# Reading the interface of a VapC minibinder

The starting design is a 68-residue helical minibinder that sits against the ribonuclease VapC, mostly through its first three helices.

Target sequence: MIILDTNVISELLIPAPNAAVSKWLGVQHASSVFTTAITEAEILYGLRLLPHGRRRSDLETAILPIFNEDMSGRVLPFDRDAADVYAIIATDRRNAGRPISQFDAQIAAIAISRGASLATRNVSDFEGIGLQIINPWENR

Starting binder: MSERERRRAELRREGRRAGRENGLVGAHQLVARVAPEAVEELHRNIMRHRAEDRGNTPQAKARARRRR

Helix 1 makes salt bridges to target D58 and E69. Helix 2 covers a hydrophobic patch including target L13, I63 and I66, and helix 3 reaches the acidic target residues D5, E42 and D104. All structures and outcomes here are computed, not measured in an assay. Each design is compared with the baseline, meaning the best design so far.

## 1. G19L

Think of G19L as a large predicted upgrade to binding. Glycine in helix 1 has no consistent target contact, whereas leucine rests against target D70. Glycine also makes helices flexible, so replacing it may steady the binder. G19L enters the baseline.

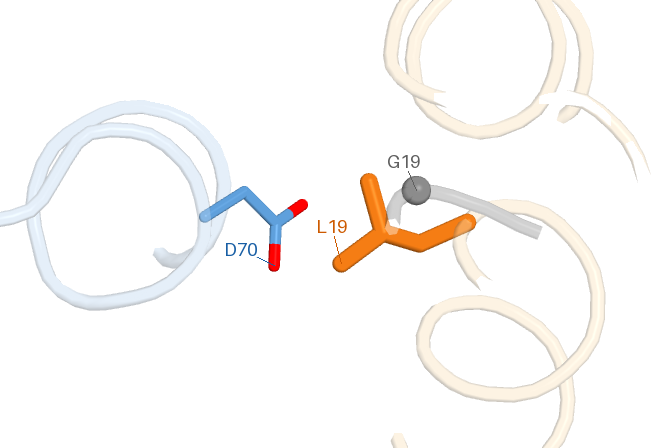
G19L beside target D70, with the old residue gray, the new one orange and the target blue. The close-ups each come from a single predicted structure, whose polar contacts are dashed; a bond that most other predictions lack is treated as absent in the text.

## 2. L24K

Adding L24K to the binder should make predicted binding weaker. This helix 2 leucine lies against target V33 and M71. Lysine keeps V33 and hydrogen-bonds to the target backbone at L25 and Q28, but loses M71. The polar contacts apparently don't repay the loss of a hydrophobic side chain, and leucine stays.

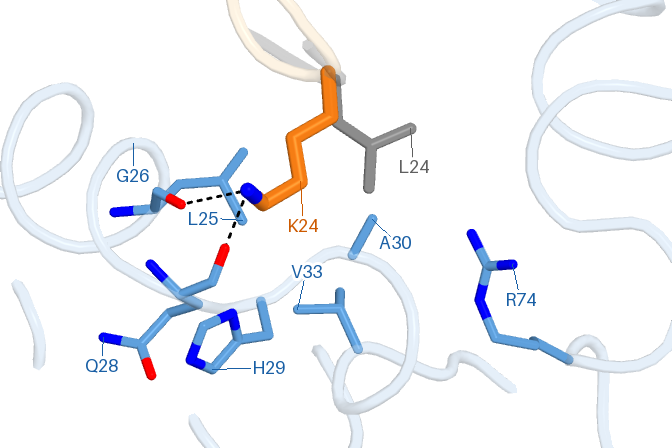
L24K among target L25, Q28, A30 and V33.

## 3. P36I and E41D

The modelled grip of the P36I/E41D variant loosens sharply. In helix 3, isoleucine meets target P15 more fully than proline does, while the shorter aspartate hardly reaches target L50. Losing a proline near the helix start could alter the turn, but neither change is isolated. Both are dropped.

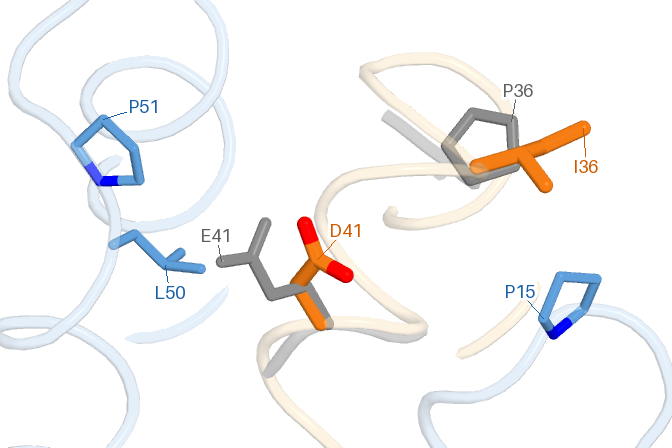
P36I and E41D with target P15, L50 and P51.

## 4. E40G

With E40G in place, predicted binding stays about level. The helix 3 glutamate leans on target P15, and glycine gives that up, suggesting the contact is dispensable. The baseline keeps E40.

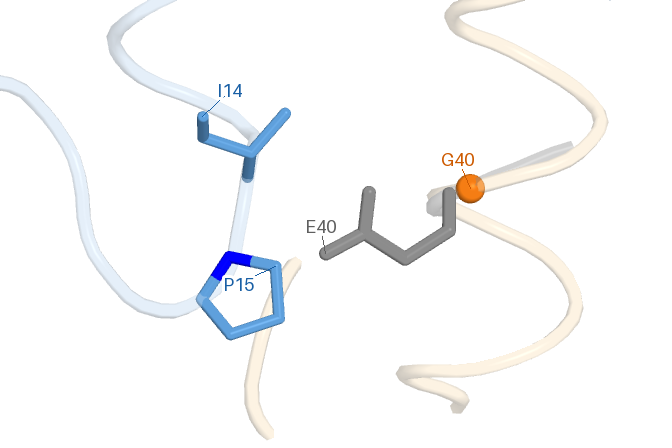
E40G near target I14 and P15.

## 5. L11I and T57V

Think of L11I plus T57V as a computed upgrade to binding. In helix 1, isoleucine keeps target D58 and T61 and adds A62. The loop valine sits on target P99 and S101 as threonine does, with a methyl replacing the hydroxyl. Either could improve the nonpolar fit, and both join the baseline.

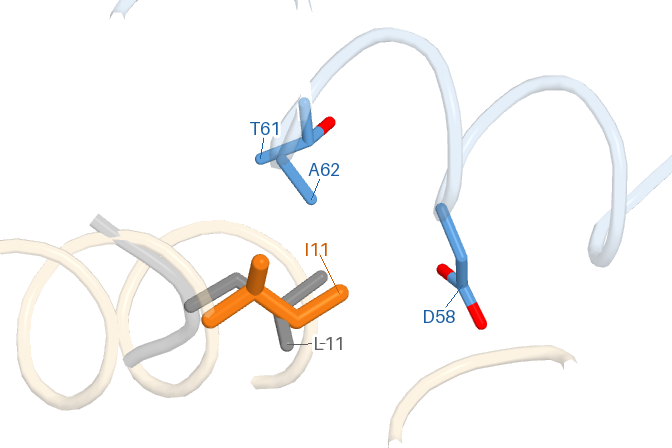
L11I against target D58, T61 and A62.

## 6. Q29W and H49K

Adding Q29W and H49K is expected to make binding much weaker. Glutamine in helix 2 brushes target L12 and P17, but tryptophan finds no lasting partner. In helix 3, lysine keeps histidine's contact with target Y45 and loses F103. Lost ring packing may matter, though the tryptophan could too. Neither is kept.

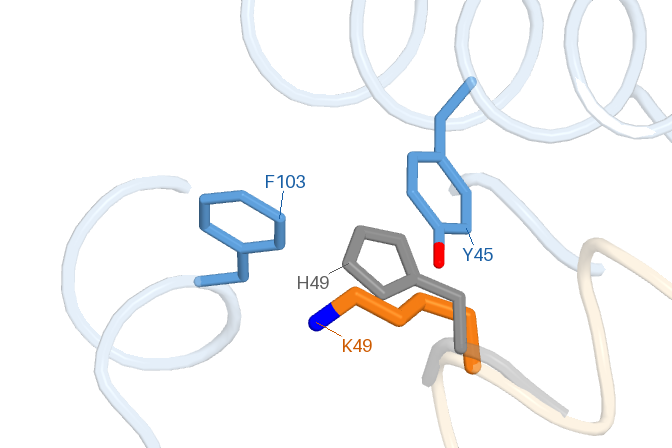
H49K beside target Y45 and F103.

## 7. R7P

The predicted grip of the R7P variant loosens greatly. Arginine forms a salt bridge with target D58, while proline makes no sustained contact. Proline also lacks the backbone NH that a helix uses for hydrogen bonding, so distortion of helix 1 is a plausible cause. R7 stays.

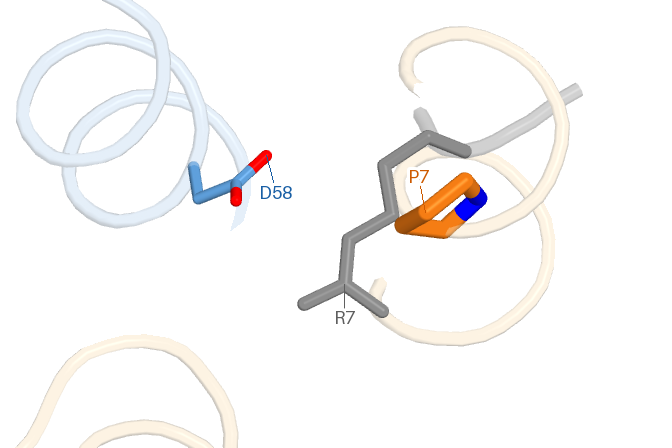
R7P opposite target D58.

## 8. V34R

With V34R in place, computed binding falls steeply. The helix 2 valine nestles against target D58. Despite its opposite charge, arginine settles neither there nor elsewhere on the target, so this spot seems to suit a compact side chain. Valine remains.

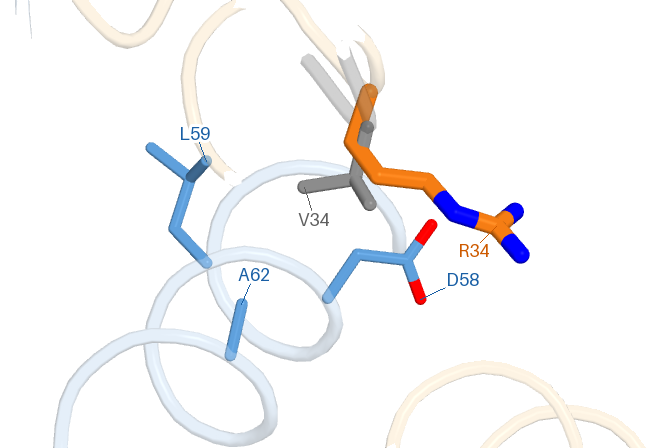
V34R near target D58, L59 and A62.

## 9. L19V and E41Y

Think of L19V with E41Y as roughly neutral for predicted binding. Valine only grazes target D70, and tyrosine only grazes target L50. Unless other effects compensate, neither original contact is essential, which fits the idea that G19L helps by replacing glycine. The baseline is unchanged.

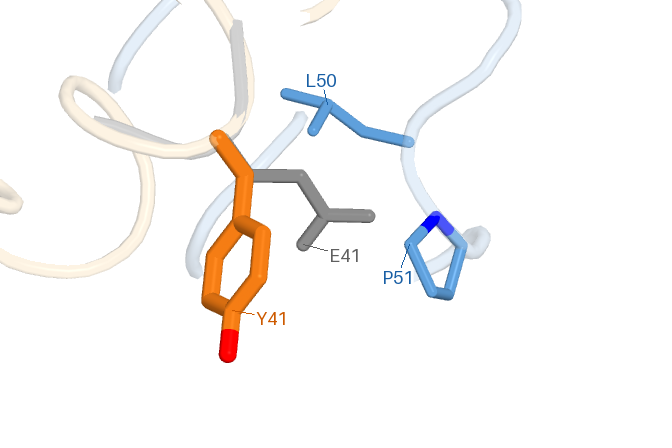
E41Y beside target L50 and P51.

## 10. V31Y

Adding V31Y should weaken modelled binding. Valine in helix 2 fits among target L13, A62 and I63. Tyrosine also reaches target L59 and I66, but binder R8, R12 and L24 each lose a contact. The larger ring probably shifts how the binder sits, and it is not kept.

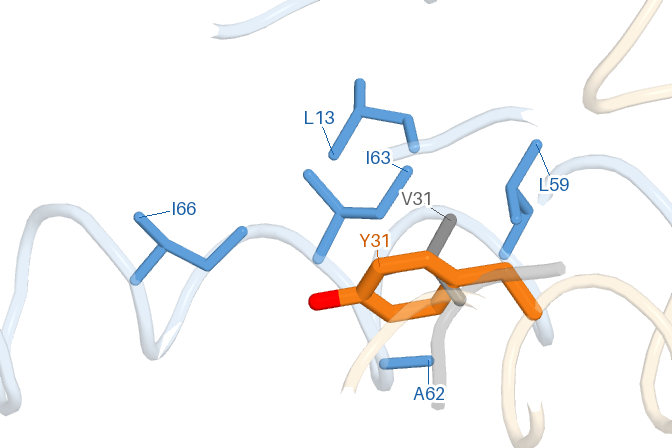
V31Y among target L13, L59, A62, I63 and I66.

## 11. A32W and I46D

The computed grip of the A32W/I46D variant neither tightens nor loosens appreciably. Tryptophan in helix 2 adds target I14 to alanine's contact with P15, while aspartate in helix 3 largely surrenders isoleucine's packing against target I43. A gain may offset a loss, or both may matter little. Neither carries forward.

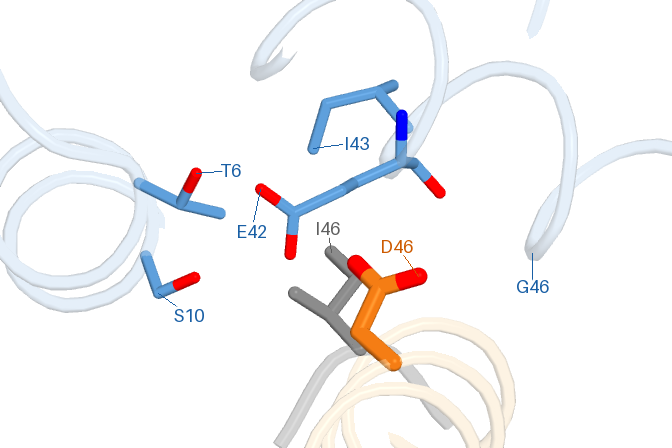
I46D near target E42, I43 and G46.

## 12. R4Q

With R4Q in place, expected binding holds about level. This helix 1 arginine has no regular target partner, and glutamine merely skims target S57. The position looks peripheral, and the baseline keeps arginine.

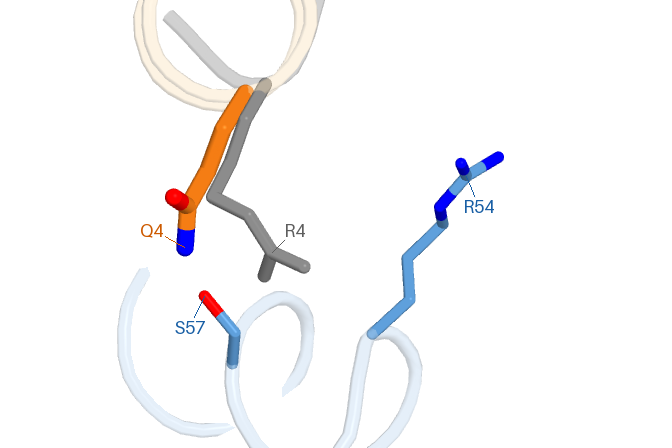
R4Q near target R54 and S57.

## 13. H43Y

Think of H43Y as a near-neutral change for modelled binding. Both rings lie against target S10 and I14 from helix 3, but only histidine hydrogen-bonds to S10. Covering this surface may be enough without that bond. Histidine stays.

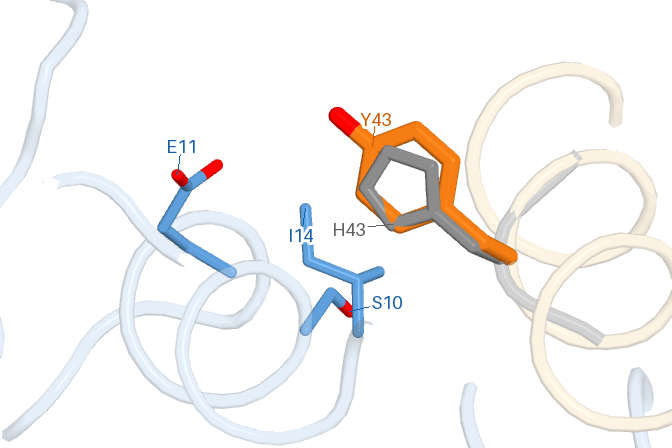
H43Y against target S10, E11 and I14.

## 14. I11Y and L19H

Adding I11Y and L19H is predicted to make binding far weaker. Tyrosine retains target D58 and T61 but loses A62, and histidine scarcely meets target D70. Helix 1 may seat better with aliphatic side chains at these positions, though the two effects can't be separated. Both are discarded.

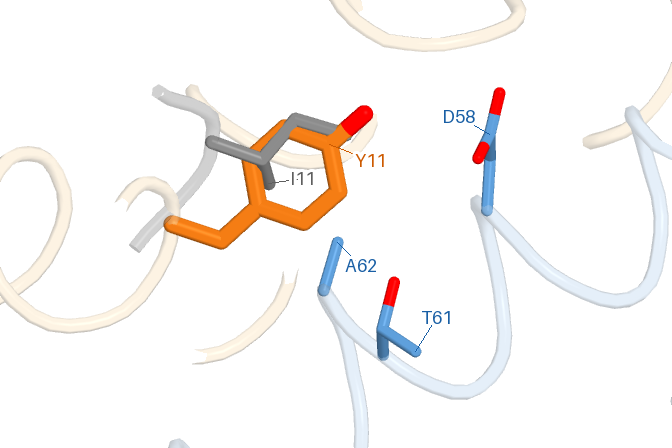
I11Y beside target D58, T61 and A62.

## 15. L24N and V31W

The modelled grip of the L24N/V31W variant loosens dramatically. Asparagine trades packing against target V33 and M71 for backbone hydrogen bonds to target L25 and Q28. Tryptophan adds target L12 and I66 to valine's contacts. This echoes the polarity of L24K and the bulk of V31Y, so either could contribute. The baseline stands.

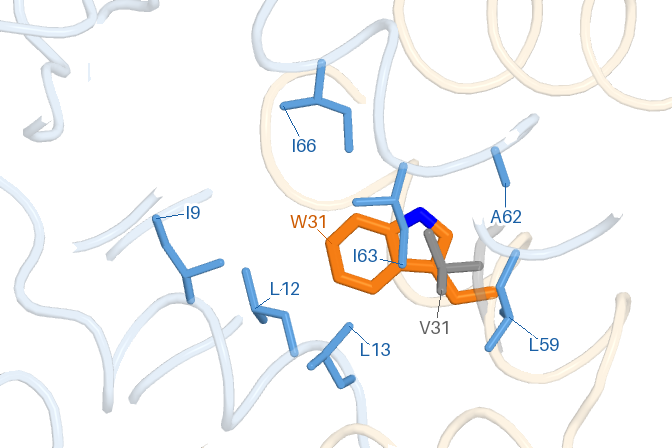
V31W among target L12, L13, A62, I63 and I66.

## 16. R8Y

With R8Y in place, predicted binding is essentially level. Arginine in helix 1 touches target T61, whereas tyrosine lies on target D58, and binder R7 loses its salt bridge there. That bridge therefore seems replaceable, which points to the backbone as the problem in R7P. R8 is retained.

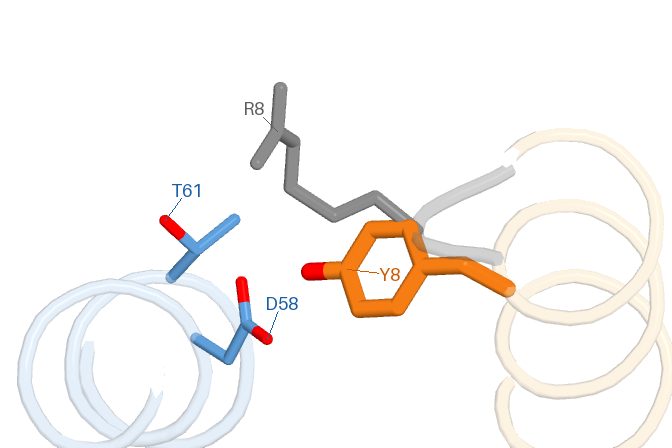
R8Y near target D58 and T61, with the old binder overlaid on the new pose.

## 17. P36G and N45H

Think of P36G with N45H as a large predicted downgrade to binding. Glycine loses proline's faint contact with target P15. Histidine in helix 3 still meets target G46 and L49 but lacks asparagine's hydrogen bond to the G46 backbone. The missing bond or a floppier helix start could be responsible. Neither change is kept.

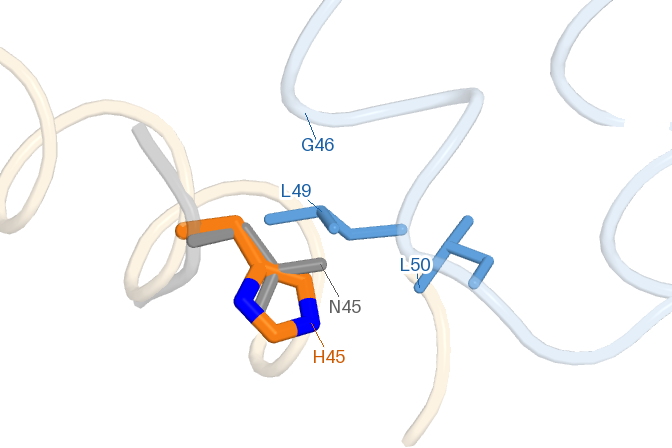
N45H beside target G46, L49 and L50.

## 18. R50Y

Adding R50Y should leave computed binding little different. The helix 3 arginine forms salt bridges with target D5, E42 and D104, while tyrosine hydrogen-bonds to target D5, D104 and N122. A neutral hydrogen-bonding group can apparently stand in for the charge. The baseline keeps R50.

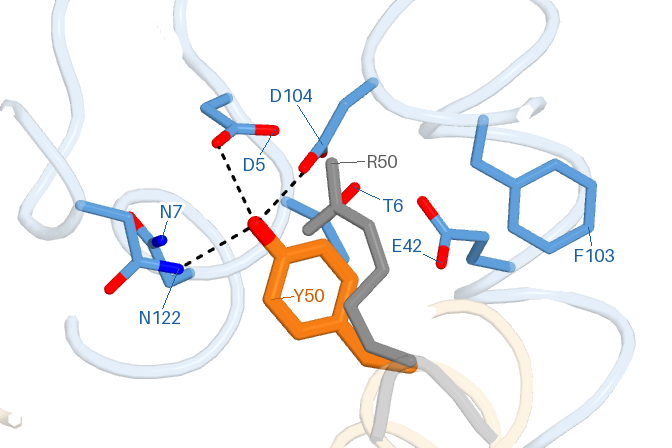
R50Y among target D5, E42, D104 and N122.

## 19. H28M

The predicted grip of the H28M variant tightens. Histidine in helix 2 contacts target L12, L13 and I66, and methionine keeps these while reaching target I9. Binder A32 also gains a backbone hydrogen bond with target L13. A flexible, nonpolar chain probably suits this greasy pocket better than a polar ring. H28M is kept.

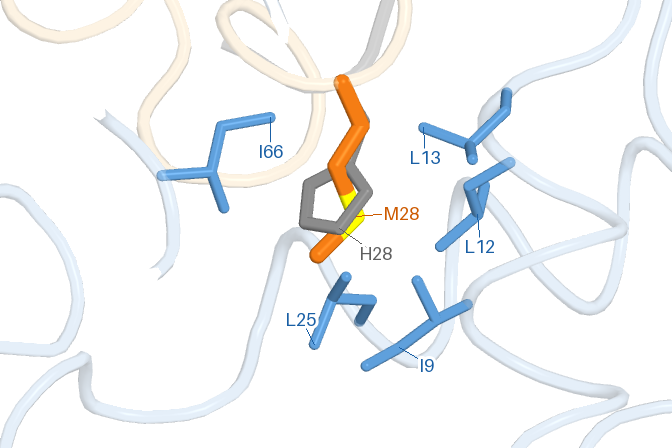
H28M among target I9, L12, L13 and I66.

## What this target wants

The best design overall carries L11I, G19L, H28M and T57V. It is predicted to bind far better than the start, with a confidently modelled interface.

Final binder: MSERERRRAEIRREGRRALRENGLVGAMQLVARVAPEAVEELHRNIMRHRAEDRGNVPQAKARARRRR

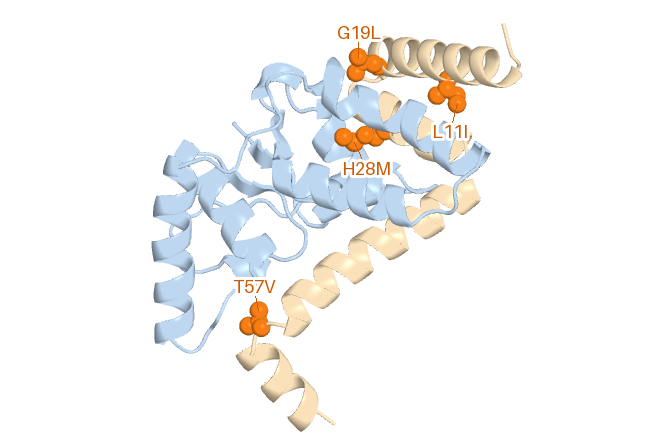
The final complex, with the target pale blue, the binder pale orange and side chains differing from the start as orange spheres.

The predictions favor a hydrophobic helix 2 with carefully sized side chains: leucine at 24 against target V33 and M71, methionine at 28 reaching target I9, and compact valines at 31 and 34. They prefer leucine to glycine at binder position 19, and favor binder I11 and V57 as a pair.

Helix 3 supplies much of the polar interface. Binder position 50 faces the acidic cluster and accepts arginine or tyrosine, while 43 takes histidine or tyrosine. Keeping binder P36, N45 and H49 is the cautious choice, although that evidence comes from paired changes.

The predictions disfavor proline at binder position 7, polar residues at 24, large aromatics at 31 and arginine at 34. Touching more target residues is not enough if the new side chain unsettles the rest of the interface.